# Reading the interface of a minibinder for a cupin protein

The target is a cupin domain-containing protein from Actinomycetota.

Target sequence: MKMFVRRHFLIATFVLVSIAGCANESSTAPAVSSQNLLDKVDYTILGDKFSYPATDSPQITSAVITIPAGKETGWHLHEAPLYAYILEGVLEVTYKKVDGTEITNTYNSGEAIMEALQIEHNGKNNTKSDVKILVVSIGSPDLQNTVKLP

Starting binder sequence: NEADKAKAYRSLFEYAEIMLSLLRRDMAKLPEYGYDEPRADWERLRRELQALKAEGKSTPENREAVRKILIEIRATYSKYFTLLQELERKQRQ

Backbone model:
């Protein structure tokens, strides 16, 4: 059983011109396609509106985070907008709202989110396999992408 | 047990001190004039937290007082973070 890697081509308006656009129309040629994960989103997963950092010096940081079975990120917040895509597994994230209440969301493989901004949260892997997350911080020199908390 | 409660109490102060440090950084970026209120807010919150820390007693009343201060620090941090982003955006027009 082979799991085909989901292709995430961030190509806004590209149509594959098949050079092998076959002389025989009965053949099926592969074509460029796209599937939106997020579309013109200006709010975080918690519904709060956000803006790009006010900077002339953008600082994009991206990483793949692996959370082994039974492990967690620890409590933290982001000062920079953070895009996250769940590459593998099931991630449970608990948020501490400013009024002291907590909520918990579950994110599955194949989901993309704009993470909460300035709100403390902790990502847990309560499953028996790895969770892998592609993260992209849309940063600036004046912002901490991640502030670790106790 | 009492050790766990003491550790949790110290963690509340660590949370609050981290957030106050971020708030201080942000206030240092505000224009010199017209923003006395944010600076007074930070100084008041800092003094209140330090008074509870100096007392050092993990009573239910003191734990609640630290939680209330932490909530206020977090709200103040969010408020002035947003203000700074607006000021920076206007400056770049």
């Amino acid at each position: 059983m082979k799991m085909f890697v989901r292709r995430h081509f961030l190509i806004a308006t590209f149509v594959l011109v098949s050079i092998a656009g076959c002389a025989n129309e009965s053949s099926t040629a592969p074509a460029v396609s796209s599937q939106n994960l997020l579309d013109k989103v200006d709010y975080t997963i918690l519904g709060d509106k956000f803006s790009y950092p006010a900077t002339d010096s953008p600082q994009i940081t991206s990483a793949v985070i692996t959370i082994p079975a039974g492990k967690e990120t620890g409590w933290h917040l982001h000062e920079a907008p953070l895009y996250a895509y769940i590459l593998e597994g099931v991630l449970e994230v608990t948020y501490k709202k400013v009024d002291g209440t907590e909520i918990t969301n579950t994110y599955n493989s194949g989901e993309a989110i704009m993470e909460a901004l300035q709100i403390e949260h902790n990502g847990k892997n309560n499953t028996k396999s790895d969770v892998k997350i592609l993260v992209v911080s849309i940063g600036s020199p004046d912002l901490q992408n991640t502030v670790k908390l106790p | 047990n009492e050790a766990d409660k003491a550790k949790a109490y110290r963690s509340l102060f660590e949370y609050a001190e981290i957030m106050l440090s971020l708030l201080r950084r942000d206030m240092a970026k505000l224009p010199e004039y017209g923003y006395d209120e944010p600076r007074a807010d930070w100084e008041r919150l800092r003094r209140e937290l330090q008074a509870l820390k100096a007392e050092g007693k993990s009573t239910p009343e003191n734990r609640e007082a630290v939680r209330k201060i932490l909530i206020e620090i977090r709200a103040t941090y969010s408020k002035y973070f947003t203000l700074l982003q607006e000021l920076e955006r206007k400056q770049r027009q």

All structures and outcomes here are computed predictions rather than laboratory measurements.

## 1. Tyr15 to Arg

What happens when Tyr15, on the binder's first helix, becomes Arg?

Result: The substitution is predicted to be strongly advantageous. Tyrosine rests against the target's Leu149 and Pro150. Arginine keeps the Pro150 contact, hydrogen-bonds to that residue's backbone and forms a salt bridge with target Glu120. These bonds probably outweigh the nearby positive charge of target Lys96. This candidate becomes the template, the running best on which substitutions are made.

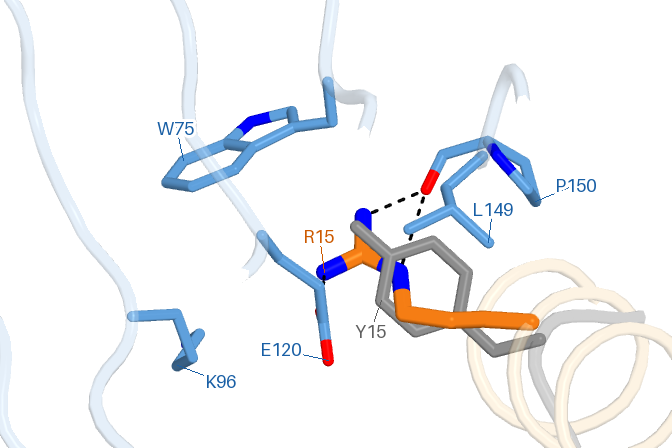
Tyr15 (gray) to Arg (orange), with the target's Lys96, Glu120, Leu149 and Pro150 in blue. In every panel, a dashed line is a polar contact in that particular model; the discussion ignores those that don't recur across predictions.

## 2. Arg25 to Leu

How does leucine fare in place of Arg25, farther along the same helix?

Result: It is predicted to be severely damaging. Arginine forms a salt bridge with target Glu79, which leucine cannot do. That loss is a plausible cause, though the candidate has no reliable bound structure to inspect.

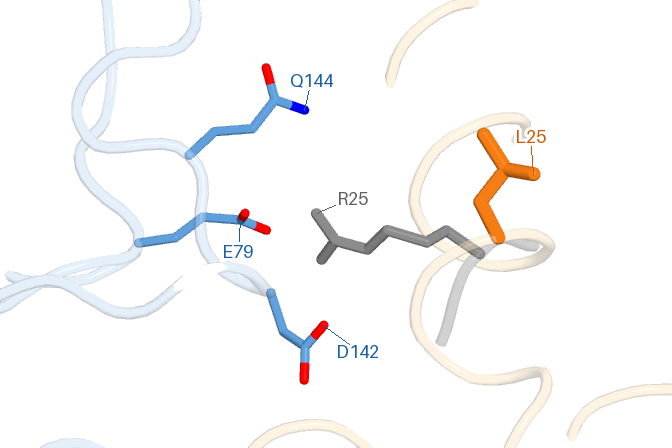
Arg25 to Leu, overlaid on the template's pose near target Glu79, Asp142 and Gln144.

## 3. Ser11 to Trp and Arg74 to Asn

What if the binder takes Trp11 on its first helix and Asn74 on its third?

Result: Together they are predicted to be very damaging. Ser11 only grazes target Pro150, while Arg74 lies against target Lys96 and Val98 and pairs with Glu120. The candidate cannot be placed with confidence, and the added bulk, the lost charge or both could be responsible.

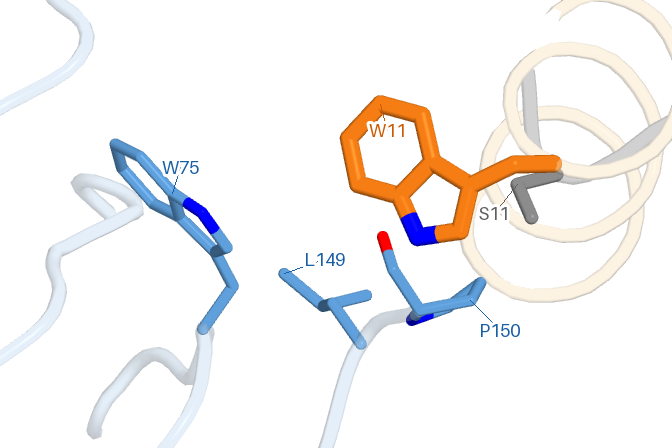
Ser11 to Trp, overlaid on the template's pose near target Trp75, Leu149 and Pro150.

## 4. Tyr77 to His

What does a smaller ring do at position 77 of the binder's third helix?

Result: Histidine is predicted to be highly damaging. Tyrosine hydrogen-bonds to target Glu79 and meets Gln118 through packing and a backbone hydrogen bond. Histidine merely brushes Gln118, suggesting that it is too short to span the site.

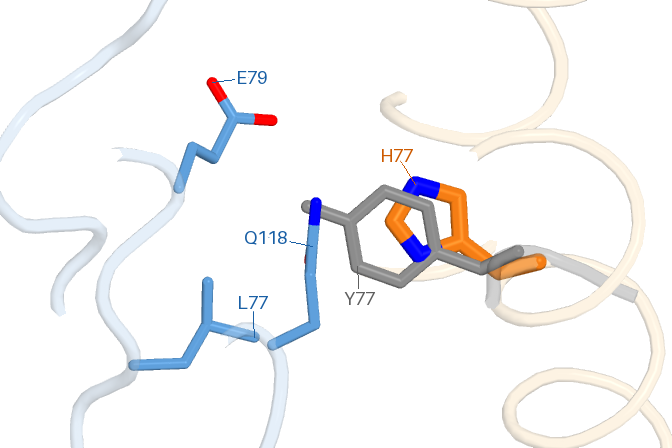
Tyr77 to His beside target Leu77, Glu79 and Gln118.

## 5. Ser11 to Glu

How does the binder respond to glutamate at position 11?

Result: This change is predicted to be advantageous. The longer side chain settles against target Pro150, which serine hardly reaches, and binder Ile71 gains contact with target Gly100. No salt bridge appears, so reach may matter more than charge. Glu11 joins the template.

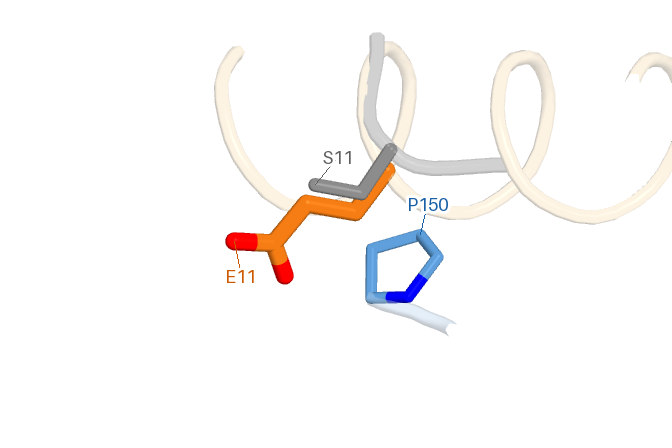
Ser11 to Glu beside target Pro150.

## 6. Arg74 to Tyr

What follows when binder Arg74 alone becomes tyrosine?

Result: The candidate's substitution is predicted to be severely damaging. Tyrosine hydrogen-bonds to target Glu120, but the salt bridge disappears, along with packing against target Lys96, Val98 and Glu120. A neutral hydroxyl seems a poor replacement for arginine's charge.

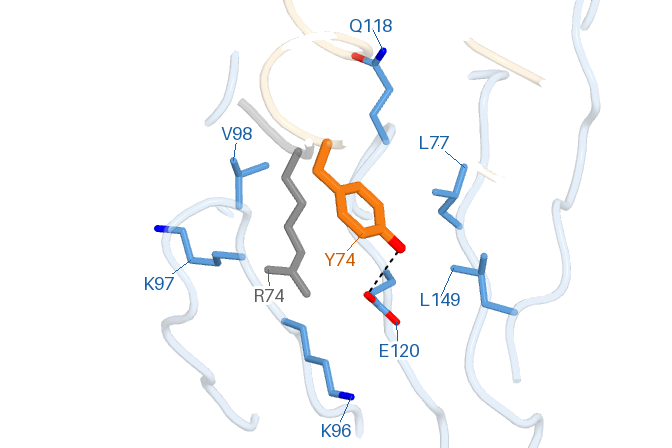
Arg74 to Tyr among target Lys96, Val98 and Glu120.

## 7. Arg74 to His

And what about histidine at the same position?

Result: It too is predicted to be very damaging. Histidine stays against target Val98 and hydrogen-bonds to the backbone of target Gln118. Short and mostly uncharged, it makes no salt bridge with Glu120, which again points to the ion pair.

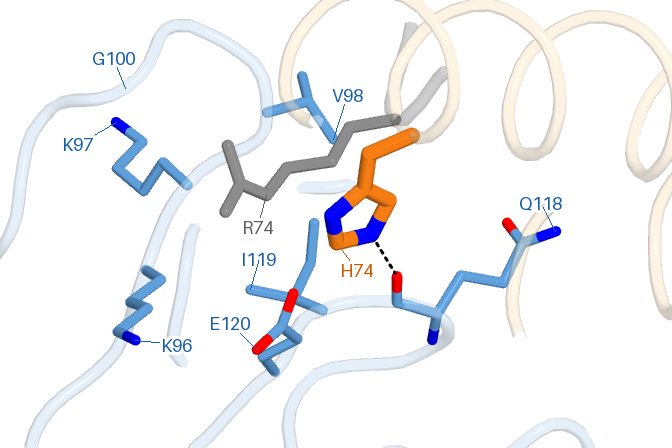
Arg74 to His among target Val98, Gln118 and Glu120.

## 8. Ile71 to Leu

Does it matter if Ile71, on the binder's third helix, becomes its isomer leucine?

Result: The swap is predicted to be damaging. Isoleucine fits against target Asp99 and Gly100, where a loop meets a strand. Leucine branches farther from the backbone and only skims them, while binder Arg74 loses its packing on target Val98. Shape appears to count here.

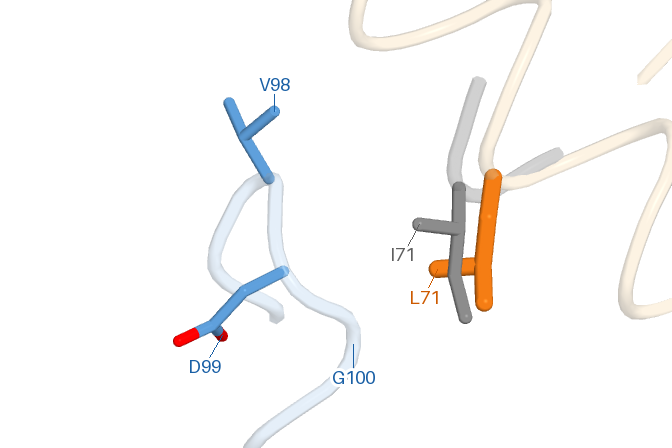
Ile71 to Leu beside target Val98, Asp99 and Gly100.

## 9. Met19 to His

What is the effect of histidine in place of Met19 on the binder's first helix?

Result: The effect is predicted to be damaging. Methionine lightly touches target Leu77, Gln118, Glu120 and Leu149, whereas histidine packs against all but Gln118. That closer contact does not explain the outcome. Shifts elsewhere might: binder Asp26 nears the like-charged target Glu79, and binder Arg15 leaves target Trp75.

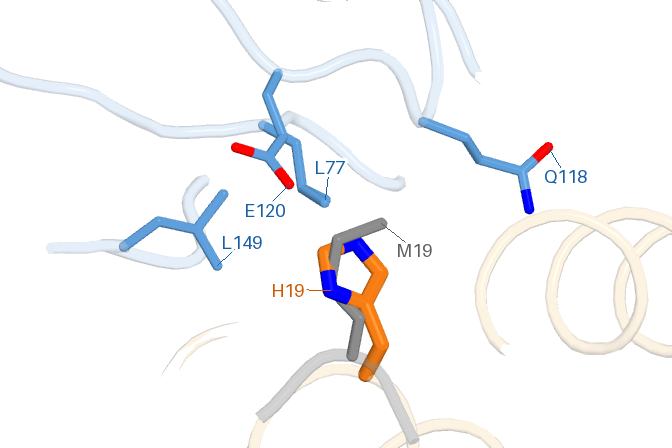
Met19 to His among target Leu77, Gln118, Glu120 and Leu149.

## 10. Ile71 to Lys

How does lysine fare at binder position 71, next to target Asp99?

Result: Lysine is predicted to be strongly damaging. It touches Asp99 without forming a salt bridge and gives up target Gly100. As with leucine, binder Arg74 comes off target Val98, so isoleucine may help seat this stretch of helix.

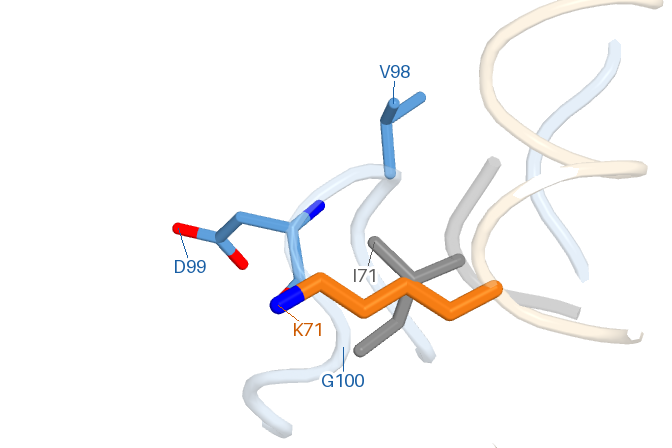
Ile71 to Lys beside target Val98, Asp99 and Gly100.

## 11. Ser78 to Ile

What happens when Ser78, on the binder's third helix, becomes isoleucine?

Result: The larger residue is predicted to be advantageous. Serine scarcely meets target Gln118, while isoleucine packs against it, probably filling spare room. Binder Arg74 also trades its contact with target Lys96 for a hydrogen bond to the Val98 backbone. Ile78 is carried forward.

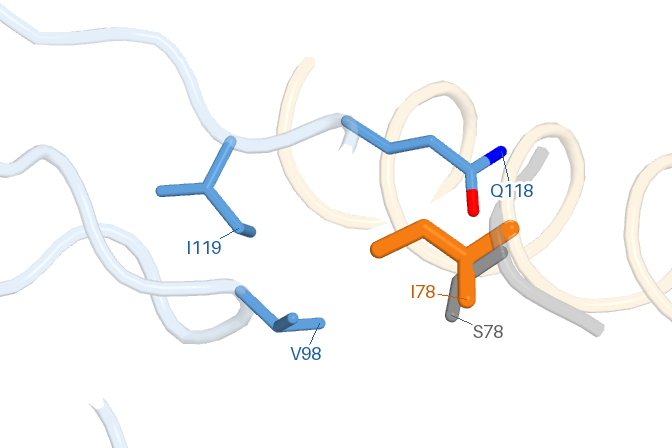
Ser78 to Ile near target Val98, Gln118 and Ile119.

## 12. Arg74 to Tyr, with Ile78 present

How does Tyr74 behave in the updated template?

Result: Once again it is predicted to be severely damaging. Tyrosine packs against target Glu120 and hydrogen-bonds to it, but loses the salt bridge and the hold on target Val98. Binder Ile71 also parts from target Asp99 and Gly100.

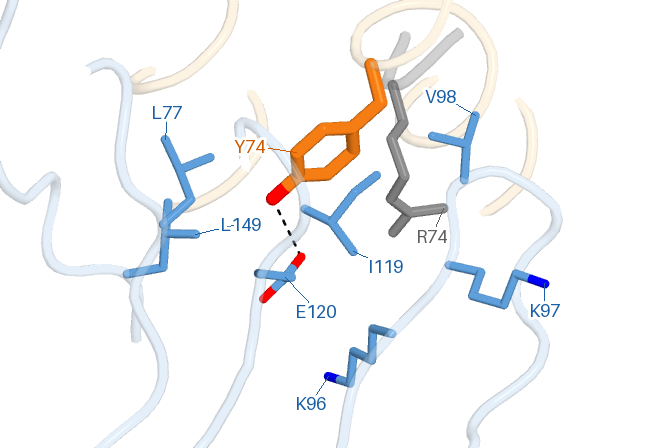
Arg74 to Tyr near target Lys96, Val98 and Glu120.

## 13. Met19 to Leu

What does leucine do at binder position 19?

Result: It is predicted to be tolerated, leaving the design about level. Like methionine, it makes only glancing contact with target Leu77 and Glu120, so little seems to be gained or lost. The template keeps Met19.

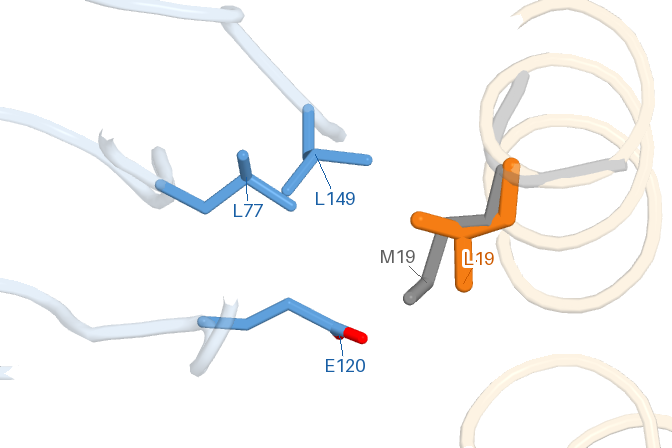
Met19 to Leu near target Leu77, Glu120 and Leu149.

## 14. Arg74 to Met

What if binder position 74 carries methionine, which is long and flexible but uncharged?

Result: Methionine is predicted to be highly damaging. The bonds to target Val98 and Glu120 vanish, leaving faint contact with target Leu77 and Gln118. A flexible chain without the charged tip is apparently not enough.

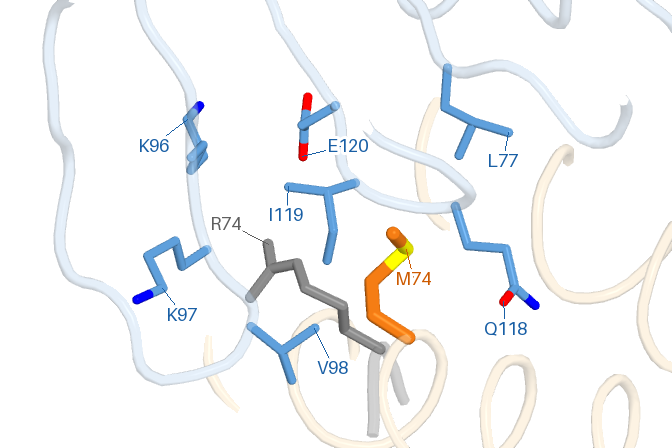
Arg74 to Met among target Leu77, Val98, Gln118 and Glu120.

## 15. Met19 to Tyr and Glu88 to Ile

How does the binder fare with Tyr19 plus Ile88, near the end of its third helix?

Result: The pair is predicted to be advantageous. Where methionine is loose, Tyr19 packs against target Leu77 and Glu120 and hydrogen-bonds to the latter. Ile88 removes a negative charge near target Asp142 and rests on target Ala54. Either substitution could supply the gain, and both enter the template.

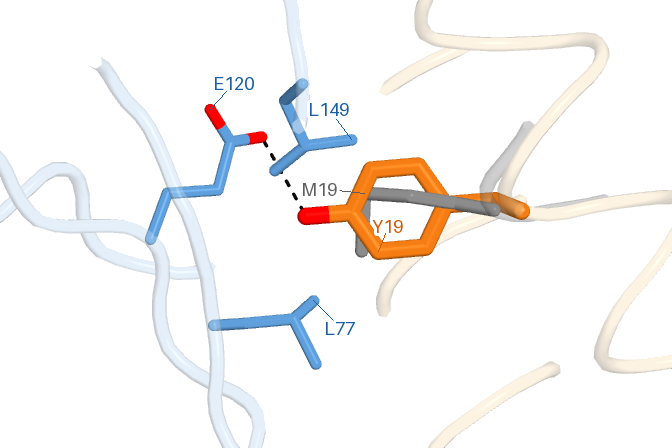
Met19 to Tyr near target Leu77, Glu120 and Leu149.

## 16. Tyr19 to Leu and Arg74 to Tyr

What comes of combining Leu19 with Tyr74 in the binder?

Result: This combination is predicted to be very damaging. It removes both Tyr19's hydrogen bond and Arg74's salt bridge to target Glu120. No dependable bound arrangement emerges, so blaming those losses is an inference.

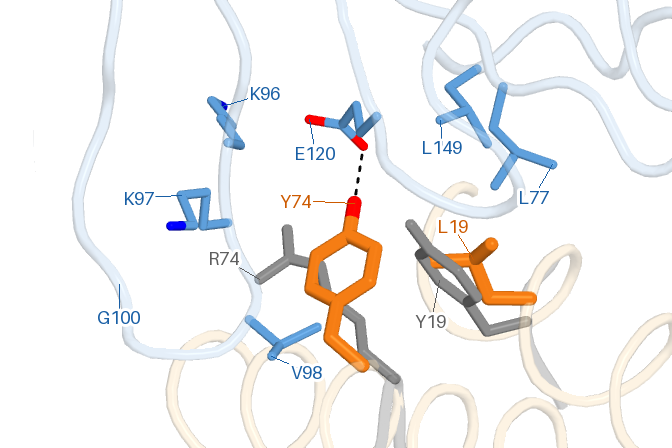
Tyr19 to Leu and Arg74 to Tyr, overlaid on the template's pose near target Leu77, Val98 and Glu120.

## 17. Arg74 to Tyr and Ile88 to Glu

What if the binder keeps Tyr19, takes Tyr74 and returns to Glu88?

Result: These substitutions are predicted to be damaging. Tyr74 packs against target Val98 and Glu120 and hydrogen-bonds to the backbones of Gln118 and Glu120, but makes no salt bridge. Glu88 gives up target Ala54 and sits near the like-charged Asp142. Their separate effects cannot be told apart.

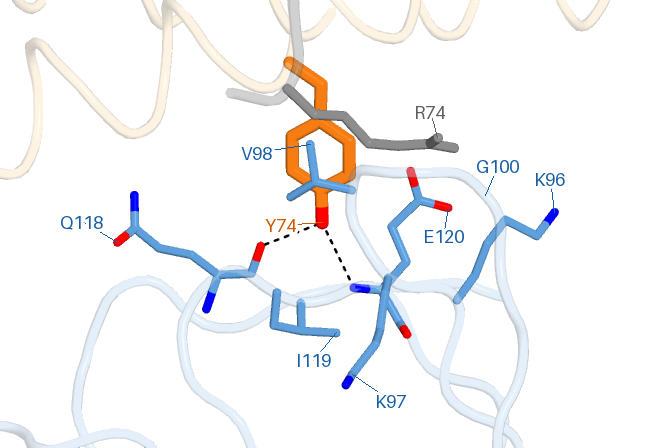
Arg74 to Tyr among target Val98, Gln118 and Glu120.

## The resulting design

Candidate 15 is the best overall and is predicted to be far better than the start. It carries Ser11 to Glu, Tyr15 to Arg, Met19 to Tyr, Ser78 to Ile and Glu88 to Ile.

Final binder sequence: NEADKAKAYRELFERAEIYLSLLRRDMAKLPEYGYDEPRADWERLRRELQALKAEGKSTPENREAVRKILIEIRATYIKYFTLLQELIRKQRQ

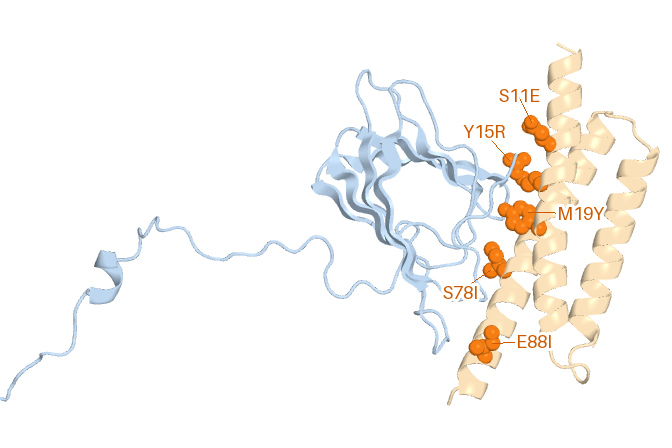
The final complex, with the target pale blue, the binder pale orange and the side chains that differ from the start as orange spheres.

## What this target wants from a binder

The predictions favor charged and hydrogen-bonding partners for the target's Glu120 and Glu79. Binder Arg15 and Arg74 form salt bridges with Glu120, while binder Arg25 pairs with Glu79 and Tyr77 hydrogen-bonds to it.

Around these anchors, they favor binder side chains that fit closely: Glu11 on target Pro150, Ile71 on target Asp99 and Ile78 on target Gln118. Binder Tyr19 and Ile88 are favored as a pair. The binder's nonpolar Ile18, Leu22 and Phe81 and its basic Lys29, Arg89 and Arg92 also meet the target, though no candidate tests them.

On the binder, the predictions argue against neutral replacements for Arg25 or Arg74, histidine at 19 or 77, and leucine or lysine at 71. At position 74 especially, they favor keeping the salt bridge even when a substitute offers new hydrogen bonds.